The face of the target that this binder covers is built mostly from helix. One helix offers a greasy strip edged with charge, a second adds a smaller patch, and the rim of a β-strand runs alongside. The target is a DUF3303 domain-containing protein from Archaea, and the binder is a nanobody, a single antibody domain that reaches out with three loops, CDR1 to CDR3.

Target sequence: MLVMQAVKHPADLCPAYNEKYRAMTVEWYEKIEQLASKHGVKFLGSYSDHMAHIVFALYDTPSMDSLLKMFAEPEMSAPLAFCKGRVFPVYDHKTTLSMIKK

Starting binder sequence: EVQLVESGGGLVQPGGSLRLSCTASGMGFGLYVMGWYRQAPGNQRELAATISDSGSTLYADSVKGRFTISRDKNTVYLQMNSLKPEDTAVYYCHLLLLDRGGELRQYWGQGTQVTVSS

The two are predicted to dock like this:
């Protein structure tokens, strides 16, 4: 199942200007593929909106249980000290088209 | 607000046992992963054991076969058997909560000391 994570930080706590939060963010990027694979989760990509201070991460996970276990790893949960995260299912355009044609 | 209340730490001899507990109050409805991380002096905090709301468990290799995590409602228990001096650490309860609105939040307990020493 495809799941999006959207993580937003306040502009005054941006990792570009805060060494502690930058280190957490670097570790998140460096470990995400390994830790996702450990839990059977496929990391499909991360996309940043630098103007809005939002990072989007897309996953293909066998279950929400697997995804949350991956998020609970220390390196994955550490950025929640300065970010707010939302997690929600997403659908590719072919799936959405099939649903609305019925 | 969510609060985590830990108990059960202490001093024990090698080969002994301890049982930690952690109760989450104010959690509300949602999906979660809850468990313990531990930190020895001079080391980084590491995962020891976690359990999800569905009952799925995960253990660090260093504790498999000796530690057992279980839950009853909003309380998780860590049964620690065959304790070794290497298990000496502060054990922190951790809750990762995904609420009905899709908000992902984490919470940490204050930690409880486990000391394994003769």
């Amino acid at each position: 199942m495809l799941v999006m994570q959207a993580v937003k930080h306040p502009a005054d706590l941006c990792p570009a200007y805060n060494e502690k939060y930058r280190a957490m963010t670097v570790e998140w990027y460096e470990k995400i593929e390994q830790l996702a694979s450990k839990h059977g989760v496929k990391f499909l990509g991360s996309y940043s909106d630098h103007m809005a201070h939002i990072v989007f991460a897309l996953y293909d996970t066998p279950s929400m249980d697997s995804l949350l276990k991956m998020f609970a790893e220390p390196e994955m949960s550490a950025p929640l000290a300065f970010c707010k995260g939302r997690v929600f299912p997403v659908y590719d355009h072919k799936t959405t088209l099939s649903m609305i044609k019925k | 607000e969510v609060q985590l209340v830990e108990s059960g730490g202490g001093l024990v001899q090698p080969g002994g046992s301890l049982r930690l507990s952690c109760t989450a109050s104010g959690m509300g409805f949602g999906l979660y992963v809850m468990g313990w991380y531990r930190q020895a002096p001079g080391n980084q905090r590491e995962l020891a054991a976690t359990i999800s709301d569905s009952g799925s468990t995960l253990y660090a290799d260093s504790v498999k076969g000796r530690f057992t995590i279980s839950r009853d409602k909003n309380t998780v228990y860590l049964q620690m058997n065959s304790l070794k001096p290497e298990d000496t650490a502060v054990y922190y309860c951790h809750l990762l909560l995904l609420d009905r609105g899709g908000e992902l939040r984490q919470y940490w307990g204050q930690g409880t000391q486990v000391t394994v020493s003769s």

Residues are numbered sequentially along each chain, not by an antibody scheme. The structures are computed, and so are the outcomes: the effect of each sequence change is inferred from how a structure prediction model scores the interface, and nothing here is measured.

On the target, M64, L68, F71 and A72 form the greasy strip, with D65 and K69 beside it. L80 belongs to the second helix, and G85, R86 and V87 to the strand. In the starting binder, L31 and V33 of CDR1 and L96, L98 and L104 of CDR3 cover the greasy surface. CDR2 is more polar: S52 and S54 hydrogen-bond to the target's D65 and S56 to its K69, while D53 sits close to D65 with the same negative charge. This starting binder is the first baseline.

### Variant 1: T57P and G101R

The T57P, G101R variant's affinity probably stays level with the baseline's. In the binder's CDR2, T57 only grazes the target's K69, and P57 makes no lasting contact. In CDR3, G101 lies near the target's R86, and R101 hydrogen-bonds to R86 through its backbone. That bond does not depend on the new side chain, which may be why so little changes. The baseline stands.

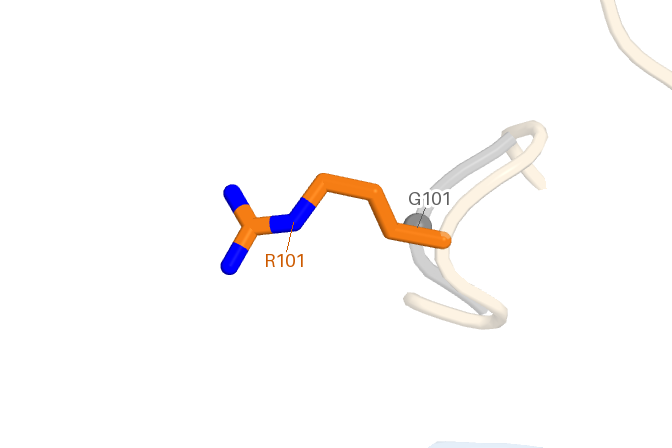
Close-up of G101R, with the old side chain in gray and the new one in orange; target residues would be blue, but none is close enough to be drawn. Each close-up shows one of several predicted models, with close polar atoms joined by dashes; the text goes by what most predictions agree on, which may be fewer bonds.

### Variant 2: V33Q

V33Q in the binder is expected to lower affinity for the target, and by a large margin. V33, in CDR1, nestles against the target's L68, K69 and A72. With Q33 the model finds no reliable placement for the binder, so there are no new contacts to read. A likely reason is that a polar amide is a poor match for a greasy spot. The mutation is dropped.

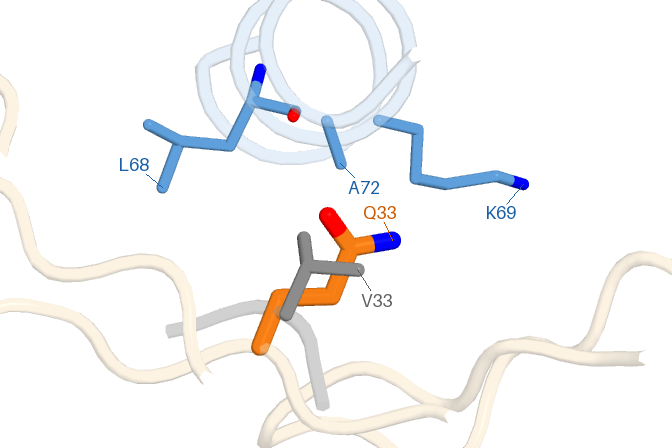
Close-up of V33Q, with the variant laid onto the earlier design's pose, beside target residues L68, K69 and A72.

### Variant 3: S56R and L98P

Binding-wise, the S56R, L98P variant is predicted to be impaired. S56 in CDR2 hydrogen-bonds to the target's K69. R56 instead forms salt bridges with the target's E73 and E75 and lies against P74, but it also comes near K38, a like charge. In CDR3, L98 touches the target's L68 and V87, while P98 keeps only L68. The whole binder also shifts its pose, so the loss cannot be pinned on either mutation. Neither is kept.

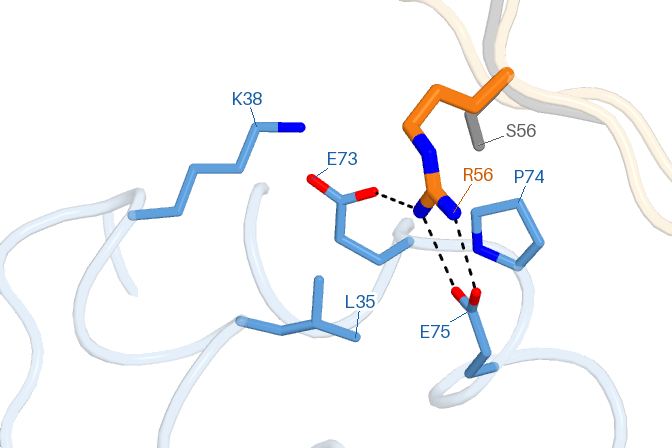
Close-up of S56R, with the old binder laid onto the new pose, beside target residues L35, K38, E73, P74 and E75.

### Variant 4: L31I

The L31I variant shows unchanged predicted binding to the target. L31 in CDR1 rests on the target's M64 and L68, and I31 rests on the same two. Both side chains are greasy and equal in size, which plausibly explains the tie. Elsewhere, the binder's L58 gains a contact with the target's H39, with no visible benefit. The baseline keeps L31.

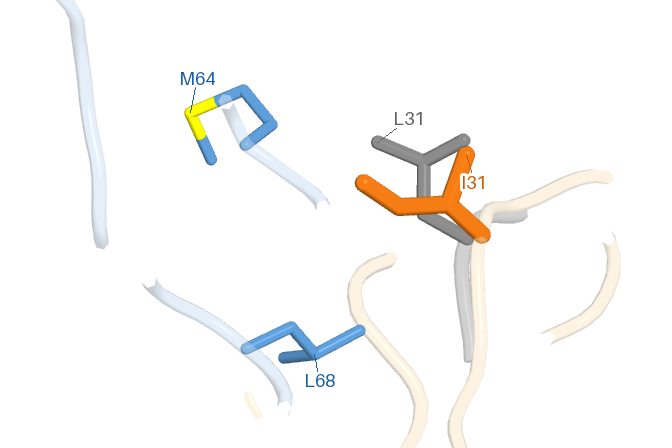
Close-up of L31I beside target residues M64 and L68.

### Variant 5: S56Y and T57D

For this binder, S56Y with T57D is predicted to hinder binding. In CDR2, S56 gives up its hydrogen bond to the target's K69, and Y56 lies against H39 and K69 instead. D57 finds no lasting contact. Farther off, the binder's L31 loses touch with the target's L68, and Q106 loses a hydrogen bond to the backbone of S77. Those losses may outweigh the added aromatic contact, but the two mutations cannot be separated. The baseline is unchanged.

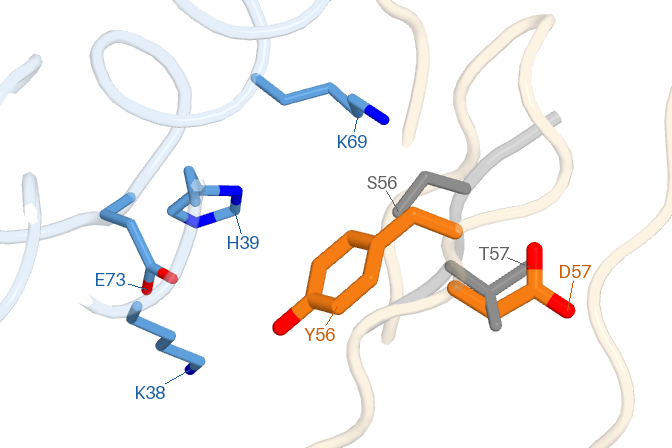
Close-up of S56Y and T57D, with the old binder laid onto the new pose, beside target residues K38, H39, K69 and E73.

### Variant 6: S52F

Relative to the baseline, S52F is predicted to make the binder an equivalent binder of the target. S52 in CDR2 hydrogen-bonds to the target's D65. F52 cannot, and covers K69 and A72 instead. The binder's S54 also loses its hydrogen bond to D65, and Y37 its bond to the backbone of A72. The result looks like a trade, with greasy contact gained and polar contact lost. S52 stays.

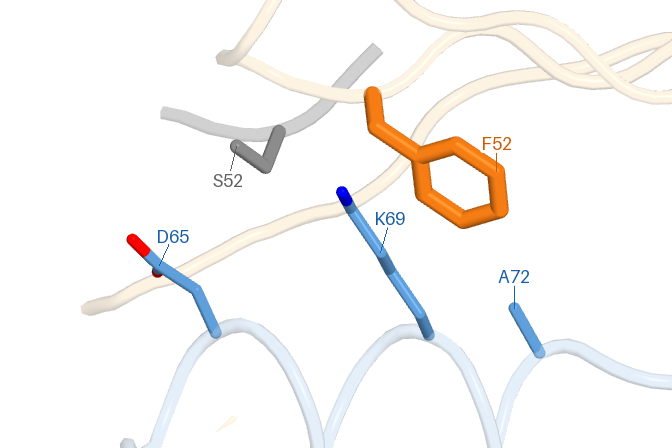
Close-up of S52F beside target residues D65, K69 and A72.

### Variant 7: L58Y

The L58Y variant's affinity probably stays level with the baseline's. At the outer end of CDR2, L58 merely brushes the target's H39 and E73. Y58 hydrogen-bonds to K38 and lies against it, a sensible pairing of a phenol with a lysine. On paper this is a gain in contact, yet the prediction does not reward it, and the contacts do not say why. The baseline keeps L58.

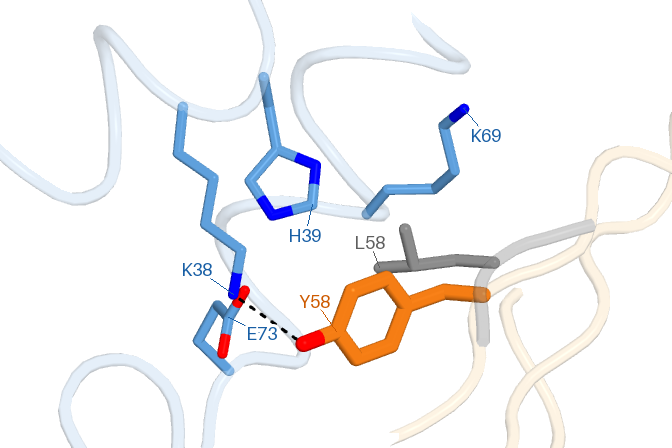
Close-up of L58Y beside target residues K38, H39, K69 and E73.

### Variant 8: Y32K, L96Y and L98D

Y32K, L96Y and L98D together in the binder are expected to lower affinity for the target severely. Y32 in CDR1 has only a glancing contact with the target's L68. The two CDR3 leucines do more: L96 covers L68, F71 and A72, and L98 covers L68 and V87. The model cannot place the variant reliably. A negative charge at 98, facing greasy residues, is a plausible contributor, though no single mutation can be blamed. None is carried forward.

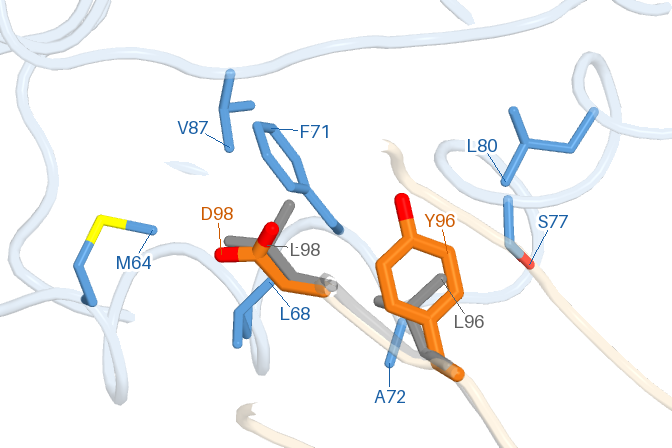
Close-up of L96Y and L98D beside target residues M64, L68, F71, A72, S77, L80 and V87.

### Variant 9: S52Y and L96Y

Binding-wise, the S52Y, L96Y variant is predicted to be greatly impaired. S52 hydrogen-bonds to the target's D65, and L96 sits on L68, F71 and A72. Again no dependable pose emerges. Another aromatic residue at 52, phenylalanine, was tolerated alone, so suspicion leans toward L96Y, where a bulkier, more polar ring may fit poorly. That remains an inference, as L96Y is never tested by itself. The baseline stands.

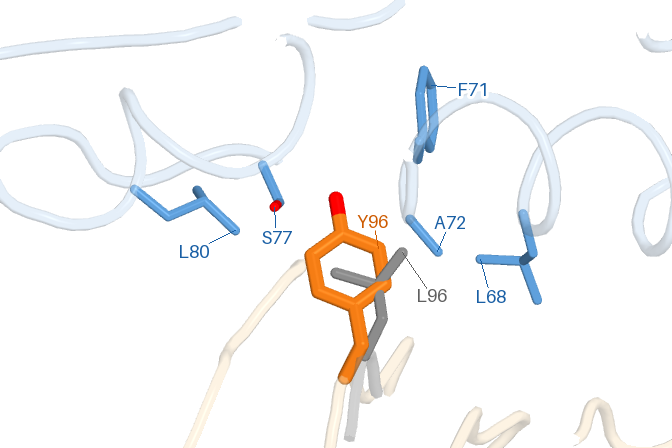
Close-up of L96Y beside target residues L68, F71, A72, S77 and L80.

### Variant 10: D53Y

The D53Y variant shows improved predicted binding to the target. D53 in CDR2 sits near the target's D65, acid beside acid. Y53 removes that like charge and lays an aromatic ring against D65 and L68. Relief of repulsion and added contact both fit the gain. With a single mutation, the credit belongs to this position. D53Y enters the baseline.

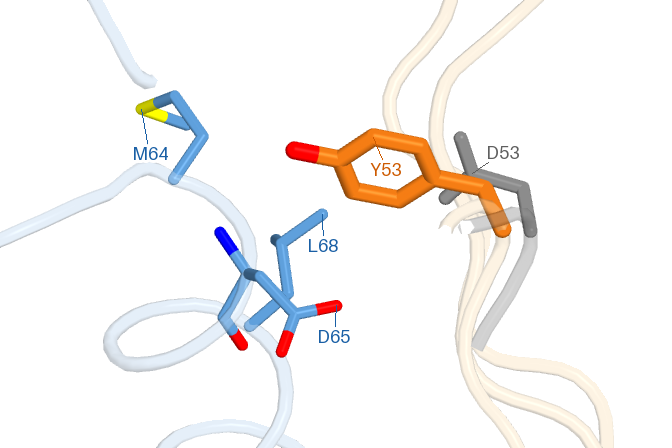
Close-up of D53Y beside target residues M64, D65 and L68.

### Variant 11: Y53D, S54R and G101E

For this binder, Y53D with S54R and G101E is predicted to be binding-neutral. D53 returns to its uneasy place near the target's D65, and S54 exchanges its hydrogen bond to D65 for R54's slight contact. E101 keeps the backbone hydrogen bond to R86. Since restoring D53 might be expected to cost affinity, the positive charge of R54 near D65 may compensate, but the trio hides each separate effect. The baseline keeps Y53, S54 and G101.

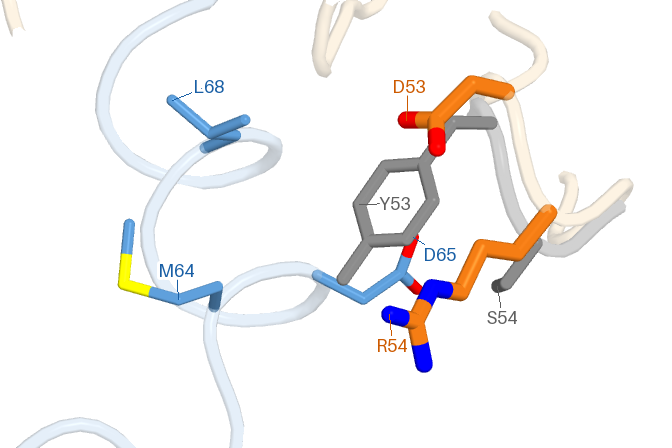
Close-up of Y53D and S54R beside target residues M64, D65 and L68.

### Variant 12: L96I, L98Y and G102V

Relative to the baseline, L96I, L98Y and G102V are predicted to make the binder a far poorer binder of the target. All three lie in CDR3. L96 and L98 cover the target's greasy strip, and G102 pairs backbone to backbone with V87. The variant has no trustworthy pose. The changes in side-chain shape and size may disturb this close-fitting loop, but which one matters most is unknown. The baseline is unchanged.

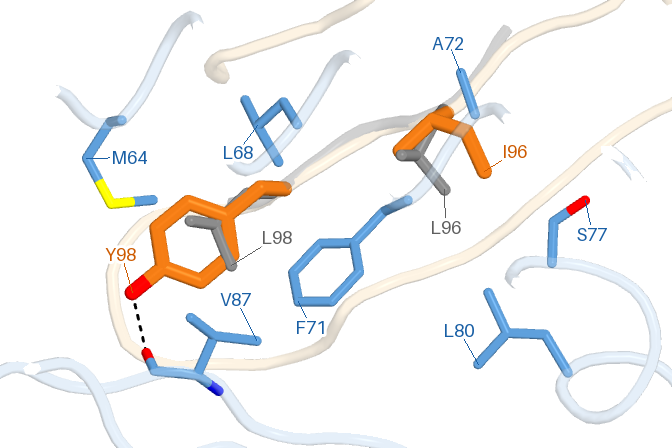
Close-up of L96I and L98Y beside target residues M64, L68, F71, A72, S77, L80 and V87.

### Variant 13: S52T and L58Y

The S52T, L58Y variant's affinity probably rises above the baseline's. T52 keeps the hydrogen bond to the target's D65 and adds contact with D65 and K69. Y58 hydrogen-bonds to K38 and touches K38 and H39. Nearby, the binder's Y53 reaches M64, and T57 gains a backbone hydrogen bond to K69, while L96 and L98 let go of L68. Threonine's extra methyl group, beside a retained hydroxyl, may help. L58Y was neutral alone in an earlier background, so the gain belongs to the pair. Both mutations are kept.

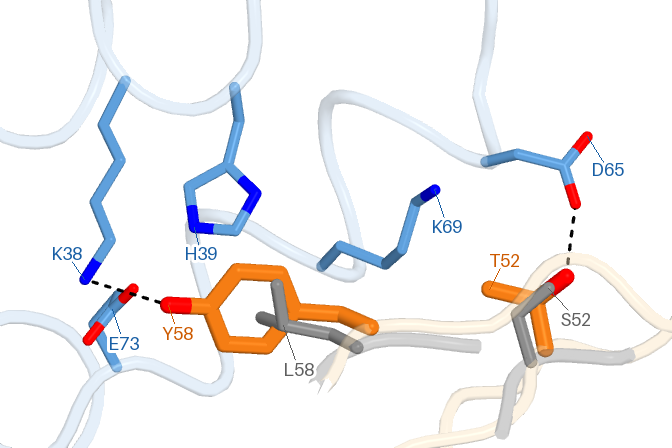
Close-up of L58Y and S52T beside target residues K38, H39, D65, K69 and E73.

### Variant 14: Y53K, S56T and T57I

Y53K, S56T and T57I together in the binder are expected to lower affinity for the target sharply. Y53 touches the target's M64, D65 and L68 and hydrogen-bonds to D65; K53 holds nothing steadily, despite its opposite charge to D65. T56 still contacts D65 and K69, but I57 loses the backbone hydrogen bond to K69. Loss of the aromatic contact at 53 is a likely factor, though not an isolated one. The baseline stands.

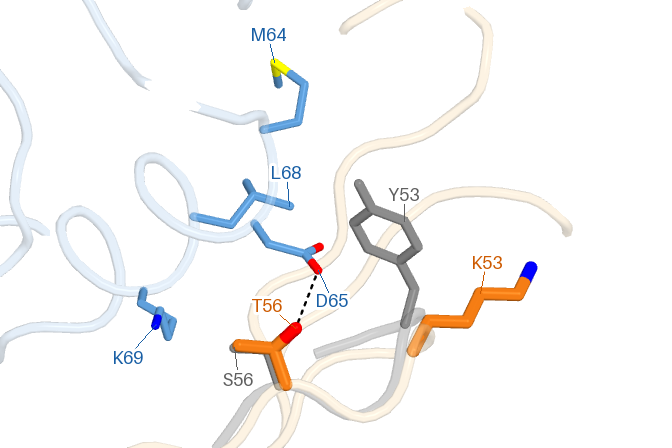
Close-up of S56T and Y53K beside target residues M64, D65, L68 and K69.

### Variant 15: Y32F, V33I and T57P

Binding-wise, the Y32F, V33I, T57P variant is predicted to be improved. I33 touches the same target residues as V33: L68, K69 and A72. F32 still only skims L68, and P57 keeps the backbone hydrogen bond to K69. Elsewhere, the binder's L47 reaches A72 and Y58 reaches K69. Isoleucine's slightly larger greasy side chain suits its site, but the three mutations share the credit. All join the baseline.

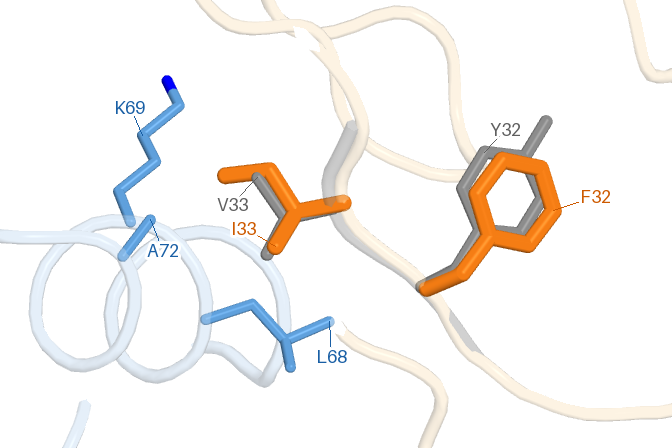
Close-up of V33I and Y32F beside target residues L68, K69 and A72.

### Variant 16: L31I and F32D

The L31I, F32D variant shows unchanged predicted binding to the target. I31 touches the target's M64 and L68, where L31 now touches only M64. D32, like F32, has little contact with L68, which may be why a charge is tolerated there. The binder's L47 loses A72 and Y53 loses M64, so small gains and losses may cancel. The baseline keeps L31 and F32.

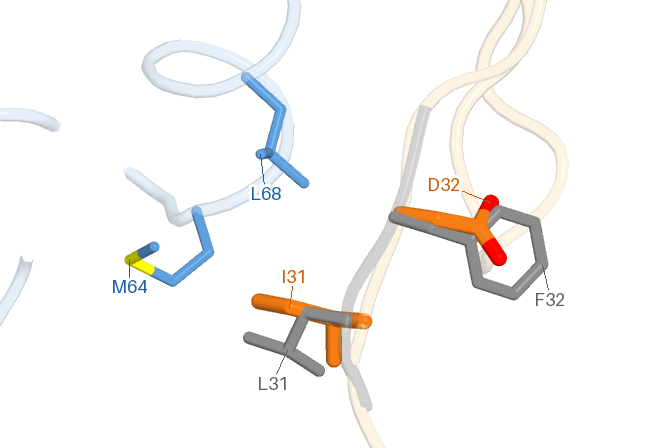
Close-up of L31I and F32D beside target residues M64 and L68.

### Variant 17: T52K, S54G and S56R

For this binder, T52K with S54G and S56R is predicted to hinder binding badly. T52 and S54 hydrogen-bond to the target's D65, and S56 to K69. No reliable pose survives the change. G54 has no side chain to offer D65, and two new positive charges arrive in a loop that lies beside K69, so repulsion is a reasonable suspicion. The three effects cannot be separated, and none is adopted.

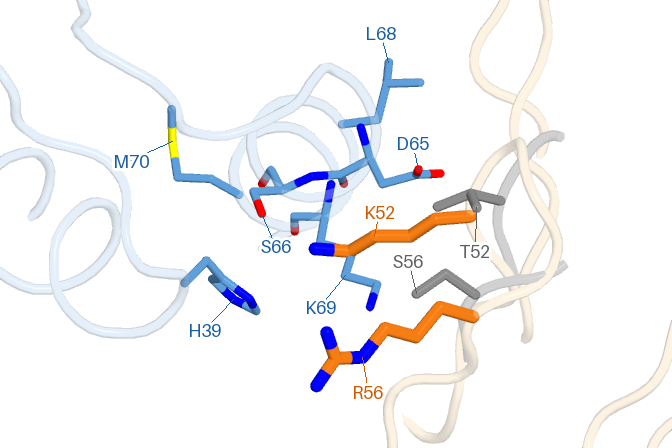
Close-up of T52K and S56R, with the variant laid onto the earlier design's pose, beside target residues H39, D65, S66, L68, K69 and M70.

### The final design

The best design is therefore the baseline set by Y32F, V33I and T57P, which also carries D53Y, S52T and L58Y. It is predicted to bind far better than the starting binder, with a confidently modelled interface.

Final binder sequence: EVQLVESGGGLVQPGGSLRLSCTASGMGFGLFIMGWYRQAPGNQRELAATITYSGSPYYADSVKGRFTISRDKNTVYLQMNSLKPEDTAVYYCHLLLLDRGGELRQYWGQGTQVTVSS

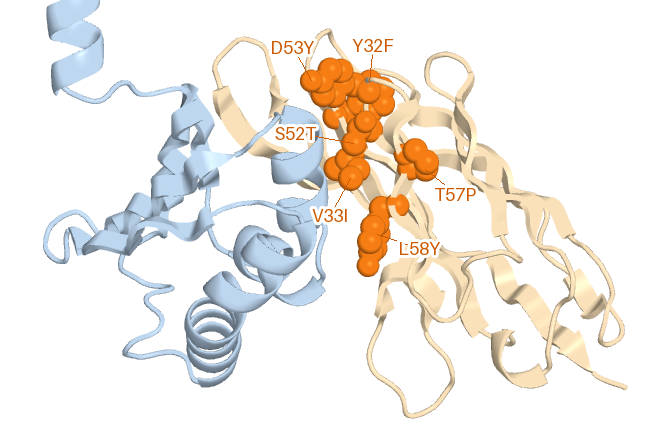
The whole final complex, with the target in pale blue, the binder in pale orange, and the side chains that differ from the start as orange spheres.

### What this target wants from a binder

The predictions favor a greasy core with a polar, mostly uncharged CDR2 beside it. At binder position 33, they favor a compact greasy side chain against L68, K69 and A72; glutamine there is the clearest single failure. Position 31 accepts leucine or isoleucine.

In CDR3, leucines at 96 and 98 are the safer choice, since every variant that alters either is predicted to be worse, though always alongside other mutations. L104, which covers F71, L80 and V87, is never varied.

In CDR2, tyrosine at 53 is favored over aspartate beside D65, although a combined variant with aspartate there holds level. Small hydroxyl residues at 52, 54 and 56 suit D65 and K69. Threonine at 52 and tyrosine at 58 do well together, and proline is acceptable at 57. The predictions advise against crowding positive charge into CDR2 near K69, and against exchanging the serine at 56 for a large side chain, with the caution that these changes were only tested in combination.